Redesigning a nanobody against a Stygiolobus DUF2226 protein

The target was a DUF2226 domain-containing protein from Stygiolobus. Its site combined a largely hydrophobic helix face with a neighbouring strand whose backbone was available for hydrogen bonding.

Target sequence: MVELKNDERIFRFVMKFIELREKLGDNLIKVTLEENKNEIVVYVRDKVDFTIDSVKFKSIKEELKEKLTQINGVRKVIFEENKVKVFVDKIYPELFETVSVTVYEIGKEFGEEIEWEIEEIT

Starting nanobody: QVQLQESGGGLVQAGGSLRLSCAASGTFSFIYSMGWYRQAPGKERELVASIISGDSTNYADSVKGRFTISRDNAKNTVYLQMNSLKPEDTAVYYCAVFALFLDGPLEIIDYWGQGTQVTVSS

This is the structural model for those sequences.
Amino acid sequence: MVELKNDERIFRFVMKFIELREKLGDNLIKVTLEENKNEIVVYVRDKVDFTIDSVKFKSIKEELKEKLTQINGVRKVIFEENKVKVFVDKIYPELFETVSVTVYEIGKEFGEEIEWEIEEIT
Amino acid sequence: QVQLQESGGGLVQAGGSLRLSCAASGTFSFIYSMGWYRQAPGKERELVASIISGDSTNYADSVKGRFTISRDNAKNTVYLQMNSLKPEDTAVYYCAVFALFLDGPLEIIDYWGQGTQVTVSS
């Protein structure tokens, strides 16, 4: 049995999570404590327009846009409800695999299953 | 990840009783708290009762003396015994679990059931 009263750091972390859930509602995905910096990282769906001291925000949509647009051949990224659309010059196996792996790795980091599709730009 | 299985809702006459049940399963290091929230049409979701590791309980004032929360730690199951039900108790009741993950960075995620309808007729 874990003695929560013997781990004041966990108690404070849980209290912070409850506060963040109230403030962020459905935008909140999860919260982590980065032990080497004692920094709270808050994972959200859409970026927020405010800051909180000692809190770092990560947005799944911003990470997808940033990482995917850096792939050679990707021209734009559009978000539609529950899906990310990736527009490319030409679809070929290596490009498809790179996009697929990138989406998978971001999904793994956030603990989310990401639906996506790829299209050639007309 | 954590899966929740809720049961026990339904239709009951005022003054009657119902017992809600919610079982948590899956991969987690520690469940910090389990509890029940409710939401009536047009109202915000509110805490009904929660039980925190170490057996601390918390109740909304409107249900004290009528509702009892309990937990079977071996089964990771929480129960809400609802007695002396009133029409004002009519709502969708949601099981909520706050789970901690200790593999790597300390991580917290909340999980919510699909909800179970409780209807108290006058």

Numbering runs sequentially along each chain rather than by an antibody scheme, and all substitutions were in the binder. At the start, its CDR3 loop paired with the backbone of target Val31 and Leu33 and covered target Phe13, Val14, Phe17 and Ile18. All structures were predicted, and every statement about binding comes from scoring their interfaces rather than from measurement. Each design was built from the best one so far, called the baseline.

1. Ile52Glu/Glu107Trp/Asp110Tyr changed a CDR2 residue with no steady contact and two CDR3 acids, which formed salt bridges to target Lys30 and Arg21 respectively. The result was a large predicted loss. No reliable binding arrangement emerged. Removing both charge pairs was a plausible cause, though the substitutions were not tested separately.

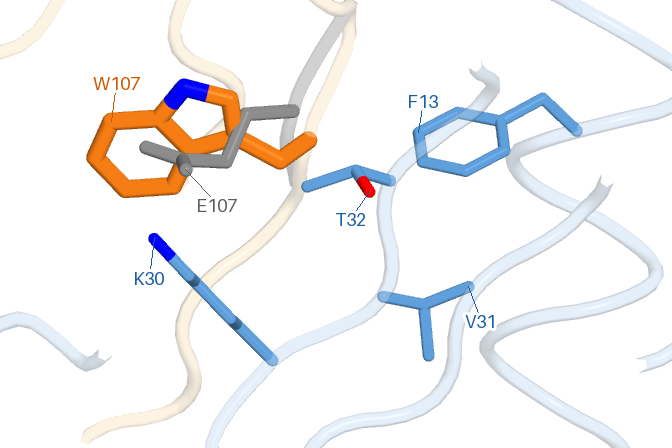
Glu107Trp is shown near target Lys30 and Thr32, with the old side chain gray, the new one orange and target residues blue. In every panel, a dashed line is a polar contact in that particular model; the text goes by what most predictions agree on, which may be fewer bonds.

2. Ser33Thr/Ser53Arg/Ser56Arg/Leu102Asp replaced residues across the three CDRs, none in steady contact with the target. This design ranked higher and became the baseline. The new side chains only grazed target Val14, Lys5, Phe11 and Leu4 respectively. Binder Tyr32 gained packing against target Phe11, while binder Leu106 lost its packing against target Leu33. These modest shifts did not clearly explain the gain.

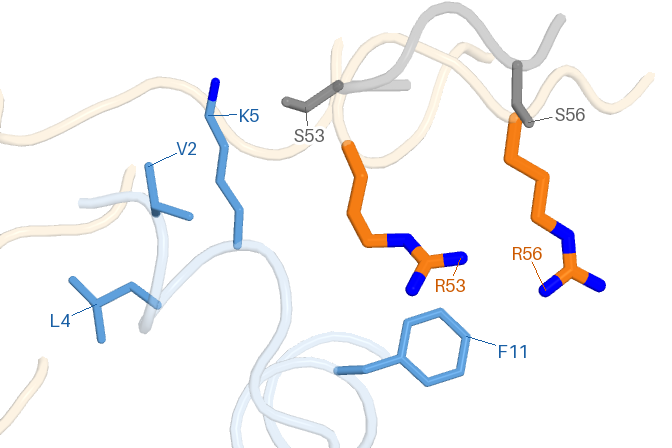
Ser53Arg and Ser56Arg are shown with target Leu4, Lys5 and Phe11.

3. Tyr32Thr/Leu106Phe/Ile108Val/Asp110Ser altered four contacting residues. Tyr32 lay against target Ile10, Phe11 and Val14, Leu106 and Ile108 joined the target's strand while touching its helix, and Asp110 paired with target Arg21. Predicted affinity decreased sharply, and the nanobody could not be placed with confidence. Three smaller side chains may have given up too much packing, along with a salt bridge.

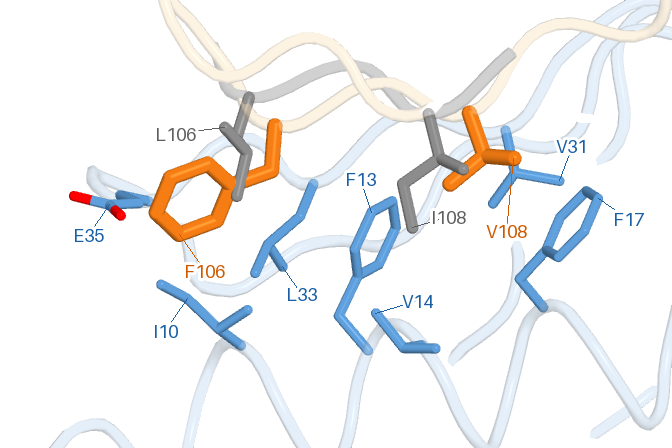
Leu106Phe and Ile108Val appear among target Phe13, Phe17, Val31 and Leu33.

4. In Phe98Tyr/Asp103Asn, the original phenylalanine rested on target Phe17 and Ile18, whereas the aspartate had no regular partner. The modelled interaction got stronger, and both substitutions were kept. Tyr98 retained the same packing, and Asn103 remained unengaged. Tyrosine adds a hydroxyl while preserving a ring suited to this hydrophobic patch, but the contacts did not reveal which change helped.

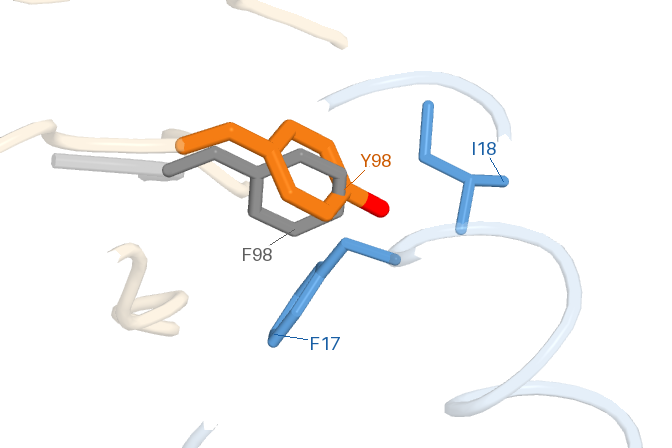
Phe98Tyr is shown beside target Phe17 and Ile18.

5. Tyr32Phe/Thr33Ser/Tyr98Phe/Ile109Val removed the hydroxyls from two tyrosines lying on the target helix. It also trimmed Thr33, which brushed target Val14, and Ile109, which brushed target Phe17 and Lys30. The design was inferior by the score. Phe32 no longer packed against target Ile10, nor Phe98 against target Phe17, suggesting that even conservative changes could loosen the fit.

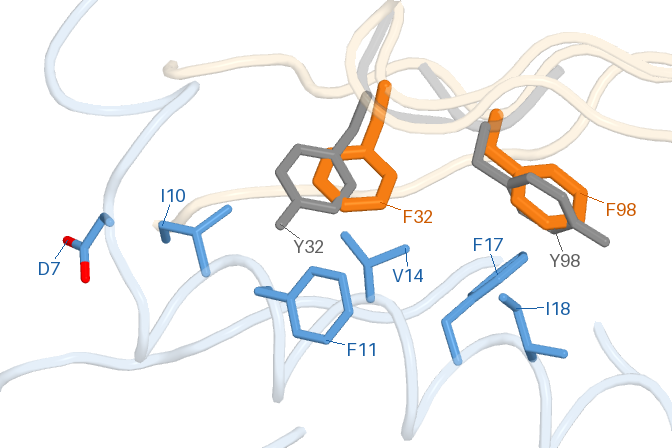
Tyr32Phe and Tyr98Phe appear with target Ile10, Phe11, Val14, Phe17 and Ile18.

6. Tyr98Asp/Gly104Leu replaced the ring covering target Phe17 and Ile18 and a glycine at the fringe of target Glu35. It ranked lower. Asp98 kept contact with target Phe17 and formed a salt bridge to target Arg21, while Leu104 stayed peripheral. Packing was lost between position 98 and target Ile18, and between binder Tyr32 and target Ile10. The new charge pair and some extra packing elsewhere apparently could not compensate.

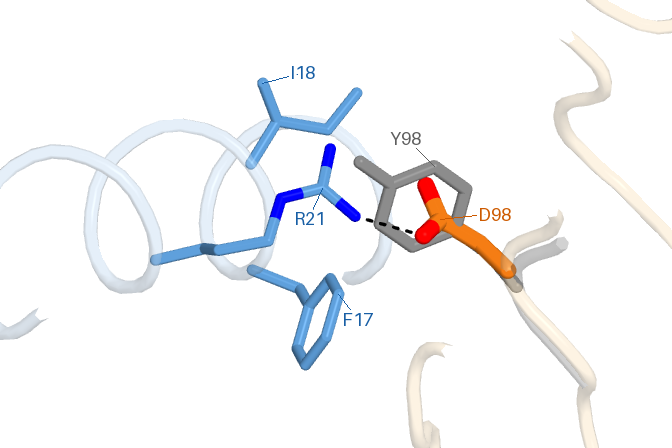
Tyr98Asp is shown with target Phe17, Ile18 and Arg21.

7. Tyr32Val/Tyr98Glu/Leu106Asp/Ile108Val changed side chains that together covered the target helix from Ile10 to Ile18. A large predicted loss followed, with no dependable model of the complex. Burying carboxylates against nonpolar groups is costly, and shrinking two other contacting residues probably added to the problem.

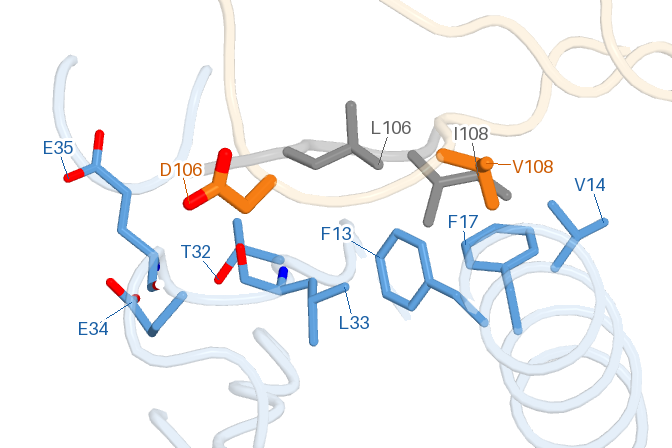
Leu106Asp and Ile108Val are overlaid on the baseline pose near target Phe13, Phe17 and Leu33.

8. Leu106Phe/Ile109Val enlarged the leucine that touched target Phe13 and shortened the lightly engaged isoleucine. Predicted affinity decreased. Phe106 kept the backbone hydrogen bond to target Leu33 and packed against target Leu4, Ile10, Leu33 and Glu35, but left Phe13. The ring may have fitted less well despite reaching more neighbours, although the valine's effect was not separated.

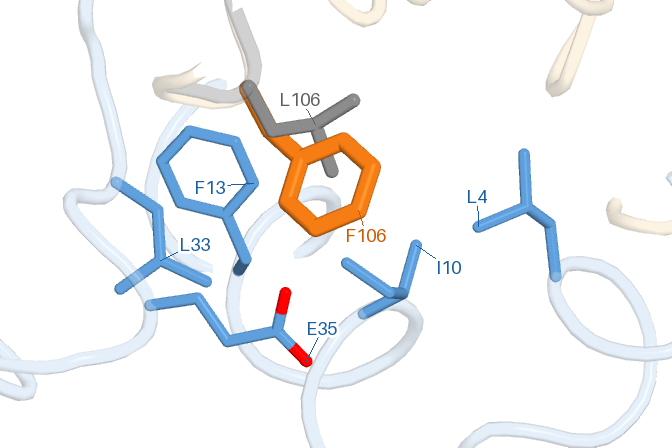
Leu106Phe appears among target Leu4, Ile10, Phe13, Leu33 and Glu35.

9. Phe30Trp/Tyr32Arg/Pro105Ala/Asp110Tyr changed two CDR1 aromatics touching target Ile10, a proline against target Glu34, and the acid paired with target Arg21. The modelled interaction got much weaker, and the binder's position was uncertain. A charge beside the hydrophobic helix, a more flexible CDR3 and the missing salt bridge could each have contributed.

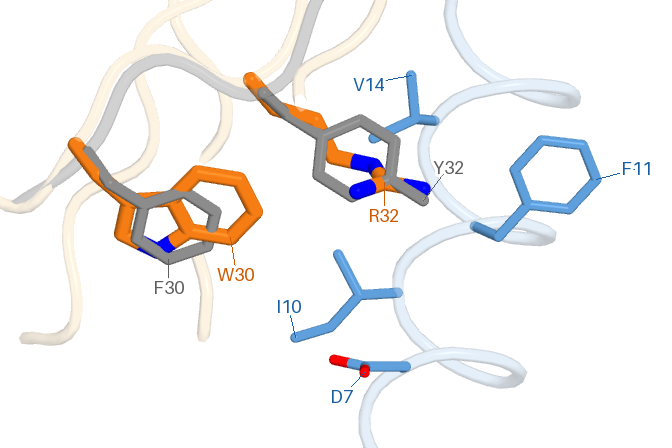
Tyr32Arg and Phe30Trp are shown with target Asp7, Ile10, Phe11 and Val14.

10. Asp55Gly/Leu106Ile/Asp110Gln replaced a CDR2 acid without a steady partner, the leucine on target Phe13, and the acid contacting target Phe17 and Arg21. This design ranked below the baseline. Ile106 preserved the leucine's contacts, Gly55 stayed unengaged, and Gln110 exchanged the salt bridge for a hydrogen bond and packing with target Arg21. That exchange might have cost something here, but so might a more flexible CDR2.

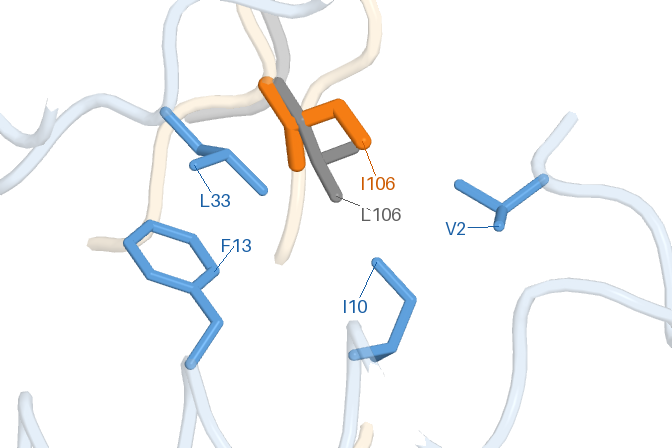
Leu106Ile is shown near target Ile10, Phe13 and Leu33.

11. Ile108Asn/Ile109Val changed adjacent residues with different roles. Ile108 nestled among target Phe13, Val14, Phe17 and Val31 and hydrogen-bonded to the Val31 backbone, whereas Ile109 made only glancing contact. Predicted affinity fell steeply, and no trustworthy pose remained. The likelier cause was asparagine, whose polar amide is poorly suited to such a hydrophobic pocket.

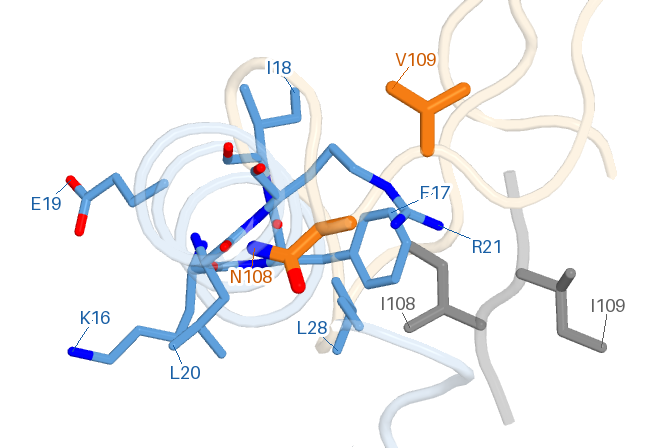
Ile108Asn and Ile109Val are superimposed on the baseline pose with target Phe17, Ile18, Leu20 and Arg21.

12. Tyr32Ala/Ile52Ser/Leu106Ile/Ile109Val removed the ring on target Ile10, Phe11 and Val14, reshaped the leucine on target Phe13, and shrank two marginally contacting isoleucines. It gave a predicted gain and became the baseline. Ala32 only skimmed the helix, Val109 stayed marginal, and Ile106 kept its backbone bond. However, Ser52 now packed against target Phe11, binder Arg56 formed a salt bridge with target Glu8, and binder Tyr98 reached target Val14. Smaller side chains may have let their neighbours settle closer.

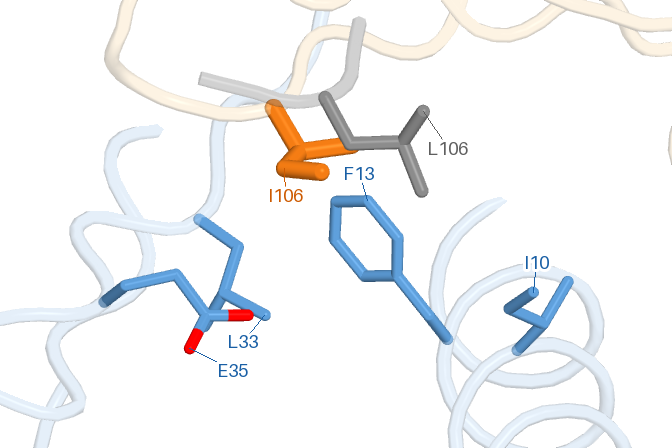
Leu106Ile appears with target Ile10, Phe13, Leu33 and Glu35.

13. Phe30Val/Leu100Phe/Ile108Arg replaced residues touching target Ile10, target Phe13 and the pocket between helix and strand, respectively. The design was far inferior by the score and lacked a well-defined binding mode. Arginine at 108 probably brought too much length and charge for that pocket, though the other changes could also have mattered.

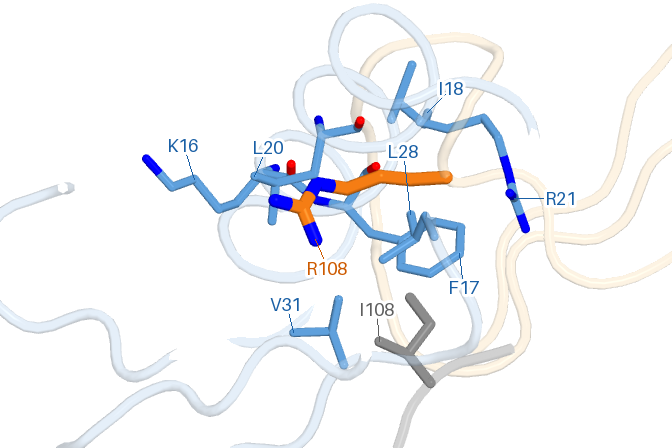
Ile108Arg is overlaid on the baseline pose near target Phe17, Leu20, Arg21 and Val31.

14. Phe30Ser/Gly54Ser/Asp110Gln changed the ring on target Ile10, a glycine just reaching target Asp7, and the acid paired with target Arg21. Predicted affinity increased, and all three were carried forward. Ser30 made no steady contact, but Ser54 packed against target Asp7, and binder Arg53 against target Asp7 and Ile10. Gln110 hydrogen-bonded to target Arg21, and binder Pro105 gained contact with target Thr32. Closer CDR2 packing may have outweighed the loss of salt bridges at binder positions 110 and 107.

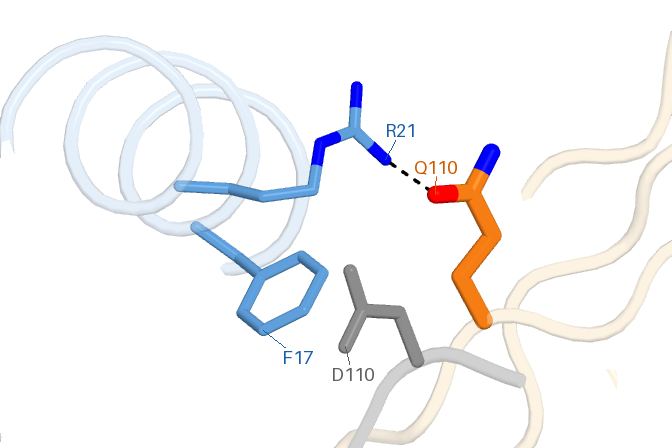
Asp110Gln is shown beside target Phe17 and Arg21.

15. Arg53Lys/Ser54Gly/Asp102Val/Ile106Leu involved both CDR2 and CDR3. Arg53 hydrogen-bonded to the target Leu4 backbone and formed a salt bridge with target Asp7, which Ser54 also touched. Asp102 grazed target Met1 and Leu4, and Ile106 lay against target Leu4, Leu33 and Glu35. The design ranked far lower. Lys53 and Gly54 both disengaged, Val102 remained peripheral, and Leu106 kept the strand pairing. Losing the CDR2 contacts was the likely reason, since lysine matches arginine's charge but not its hydrogen-bonding geometry.

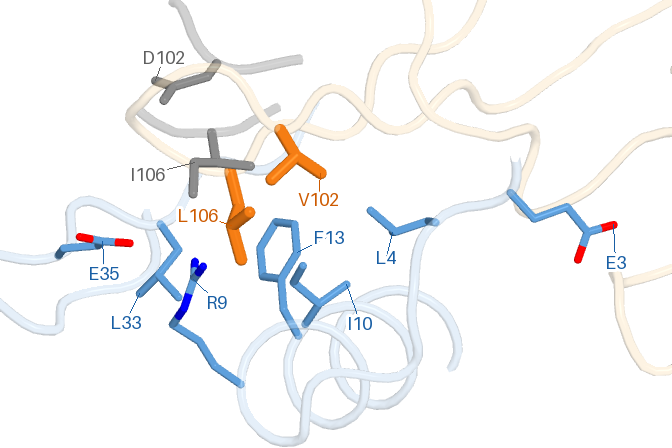
Ile106Leu and Asp102Val appear with target Leu4, Ile10, Phe13 and Leu33.

16. Tyr98Arg/Leu100Asp/Pro105Leu/Ile106Asn changed both sides of the CDR3 contact. Tyr98 covered target Val14, Phe17 and Ile18, Leu100 touched target Leu4, Ile10 and Phe13, and the other two lined the target strand. The modelled interaction became far weaker, leaving no credible placement. Charged and polar groups were probably a poor match for this mostly nonpolar surface.

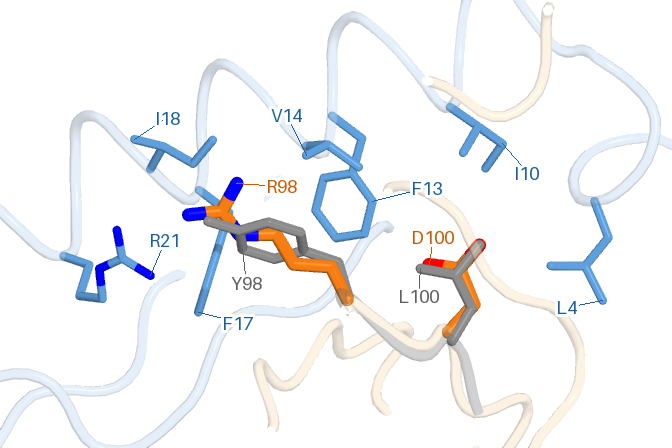
Tyr98Arg and Leu100Asp are laid onto the baseline pose with target Ile10, Phe13, Phe17 and Arg21.

17. Ala32Met/Tyr98Ser/Asp102Asn/Pro105Glu altered light contacts at 32 and 102, the tyrosine that covered the helix and hydrogen-bonded to target Arg21, and the proline on target Thr32 and Glu34. The predicted loss was large, and the geometry of the complex was unresolved. Plausible causes included losing the ring and swapping a rigid proline for an acid beside target Glu34.

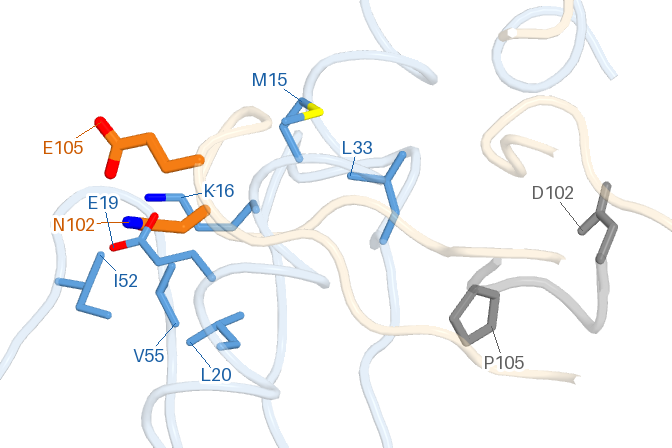
Pro105Glu and Asp102Asn are overlaid on the baseline pose, with target Met15, Lys16, Glu19 and Leu33 drawn.

18. Asp102Asn/Glu107Tyr/Ile108Tyr changed the peripheral aspartate, the glutamate lying across target Lys30 and Thr32, and the pocket-filling isoleucine. Predicted affinity decreased greatly, and the new contacts could not be assigned reliably. Tyrosine may have been too bulky at 108 to let the backbone pair with target Val31.

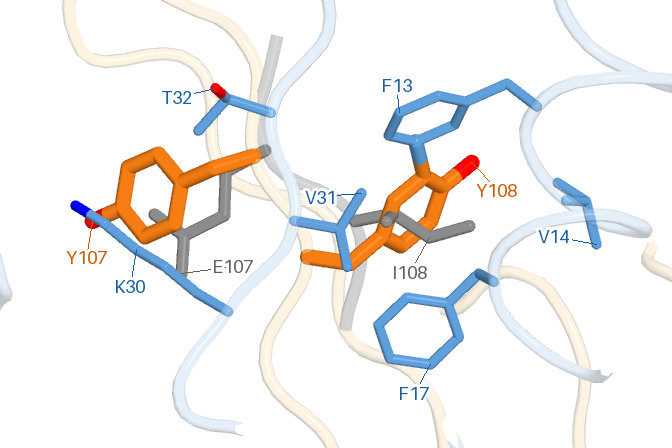
Ile108Tyr and Glu107Tyr appear with target Phe13, Phe17, Lys30, Val31 and Thr32.

Design 14 was the best overall, combining the substitutions from designs 2, 4, 12 and 14. It ranked far higher than the starting nanobody, and its interface was predicted with confidence.

Final nanobody: QVQLQESGGGLVQAGGSLRLSCAASGTFSSIATMGWYRQAPGKERELVASISRSDRTNYADSVKGRFTISRDNAKNTVYLQMNSLKPEDTAVYYCAVYALFDNGPIEIVQYWGQGTQVTVSS

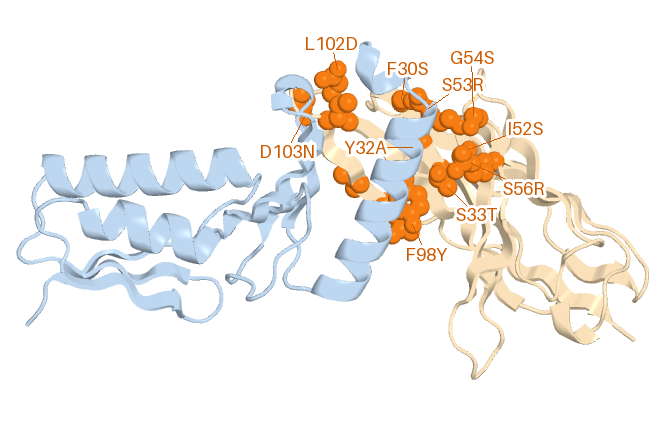
The final complex is shown with the target pale blue, the binder pale orange and side chains that differ from the start as orange spheres.

The predictions favored a CDR3 that paired with the target strand through the backbone at positions 106 and 108 while covering the helix with hydrophobic side chains. The preferred set was Tyr98, Leu100, Ile106 and Ile108, with Pro105 and Glu107 along the strand. Position 110 suited a polar partner for target Arg21, and a salt bridge there was not essential. In CDR2, the predictions favored Arg53 and Arg56 facing target Asp7 and Glu8, with serines at 52 and 54 and small CDR1 residues at 30 and 32.

Because substitutions came in groups, these preferences depended on context: Leu106Ile, Ile109Val and Asp110Gln each appeared in both predicted gains and losses. The clearest warning concerned binder Ile108, where every replacement, whether smaller, polar, charged or aromatic, accompanied a large predicted loss. The predictions also disfavored designs that removed the ring at 98, put polar or charged residues at 100 or 106, replaced Pro105, or placed aromatics at 106, 107 or 110.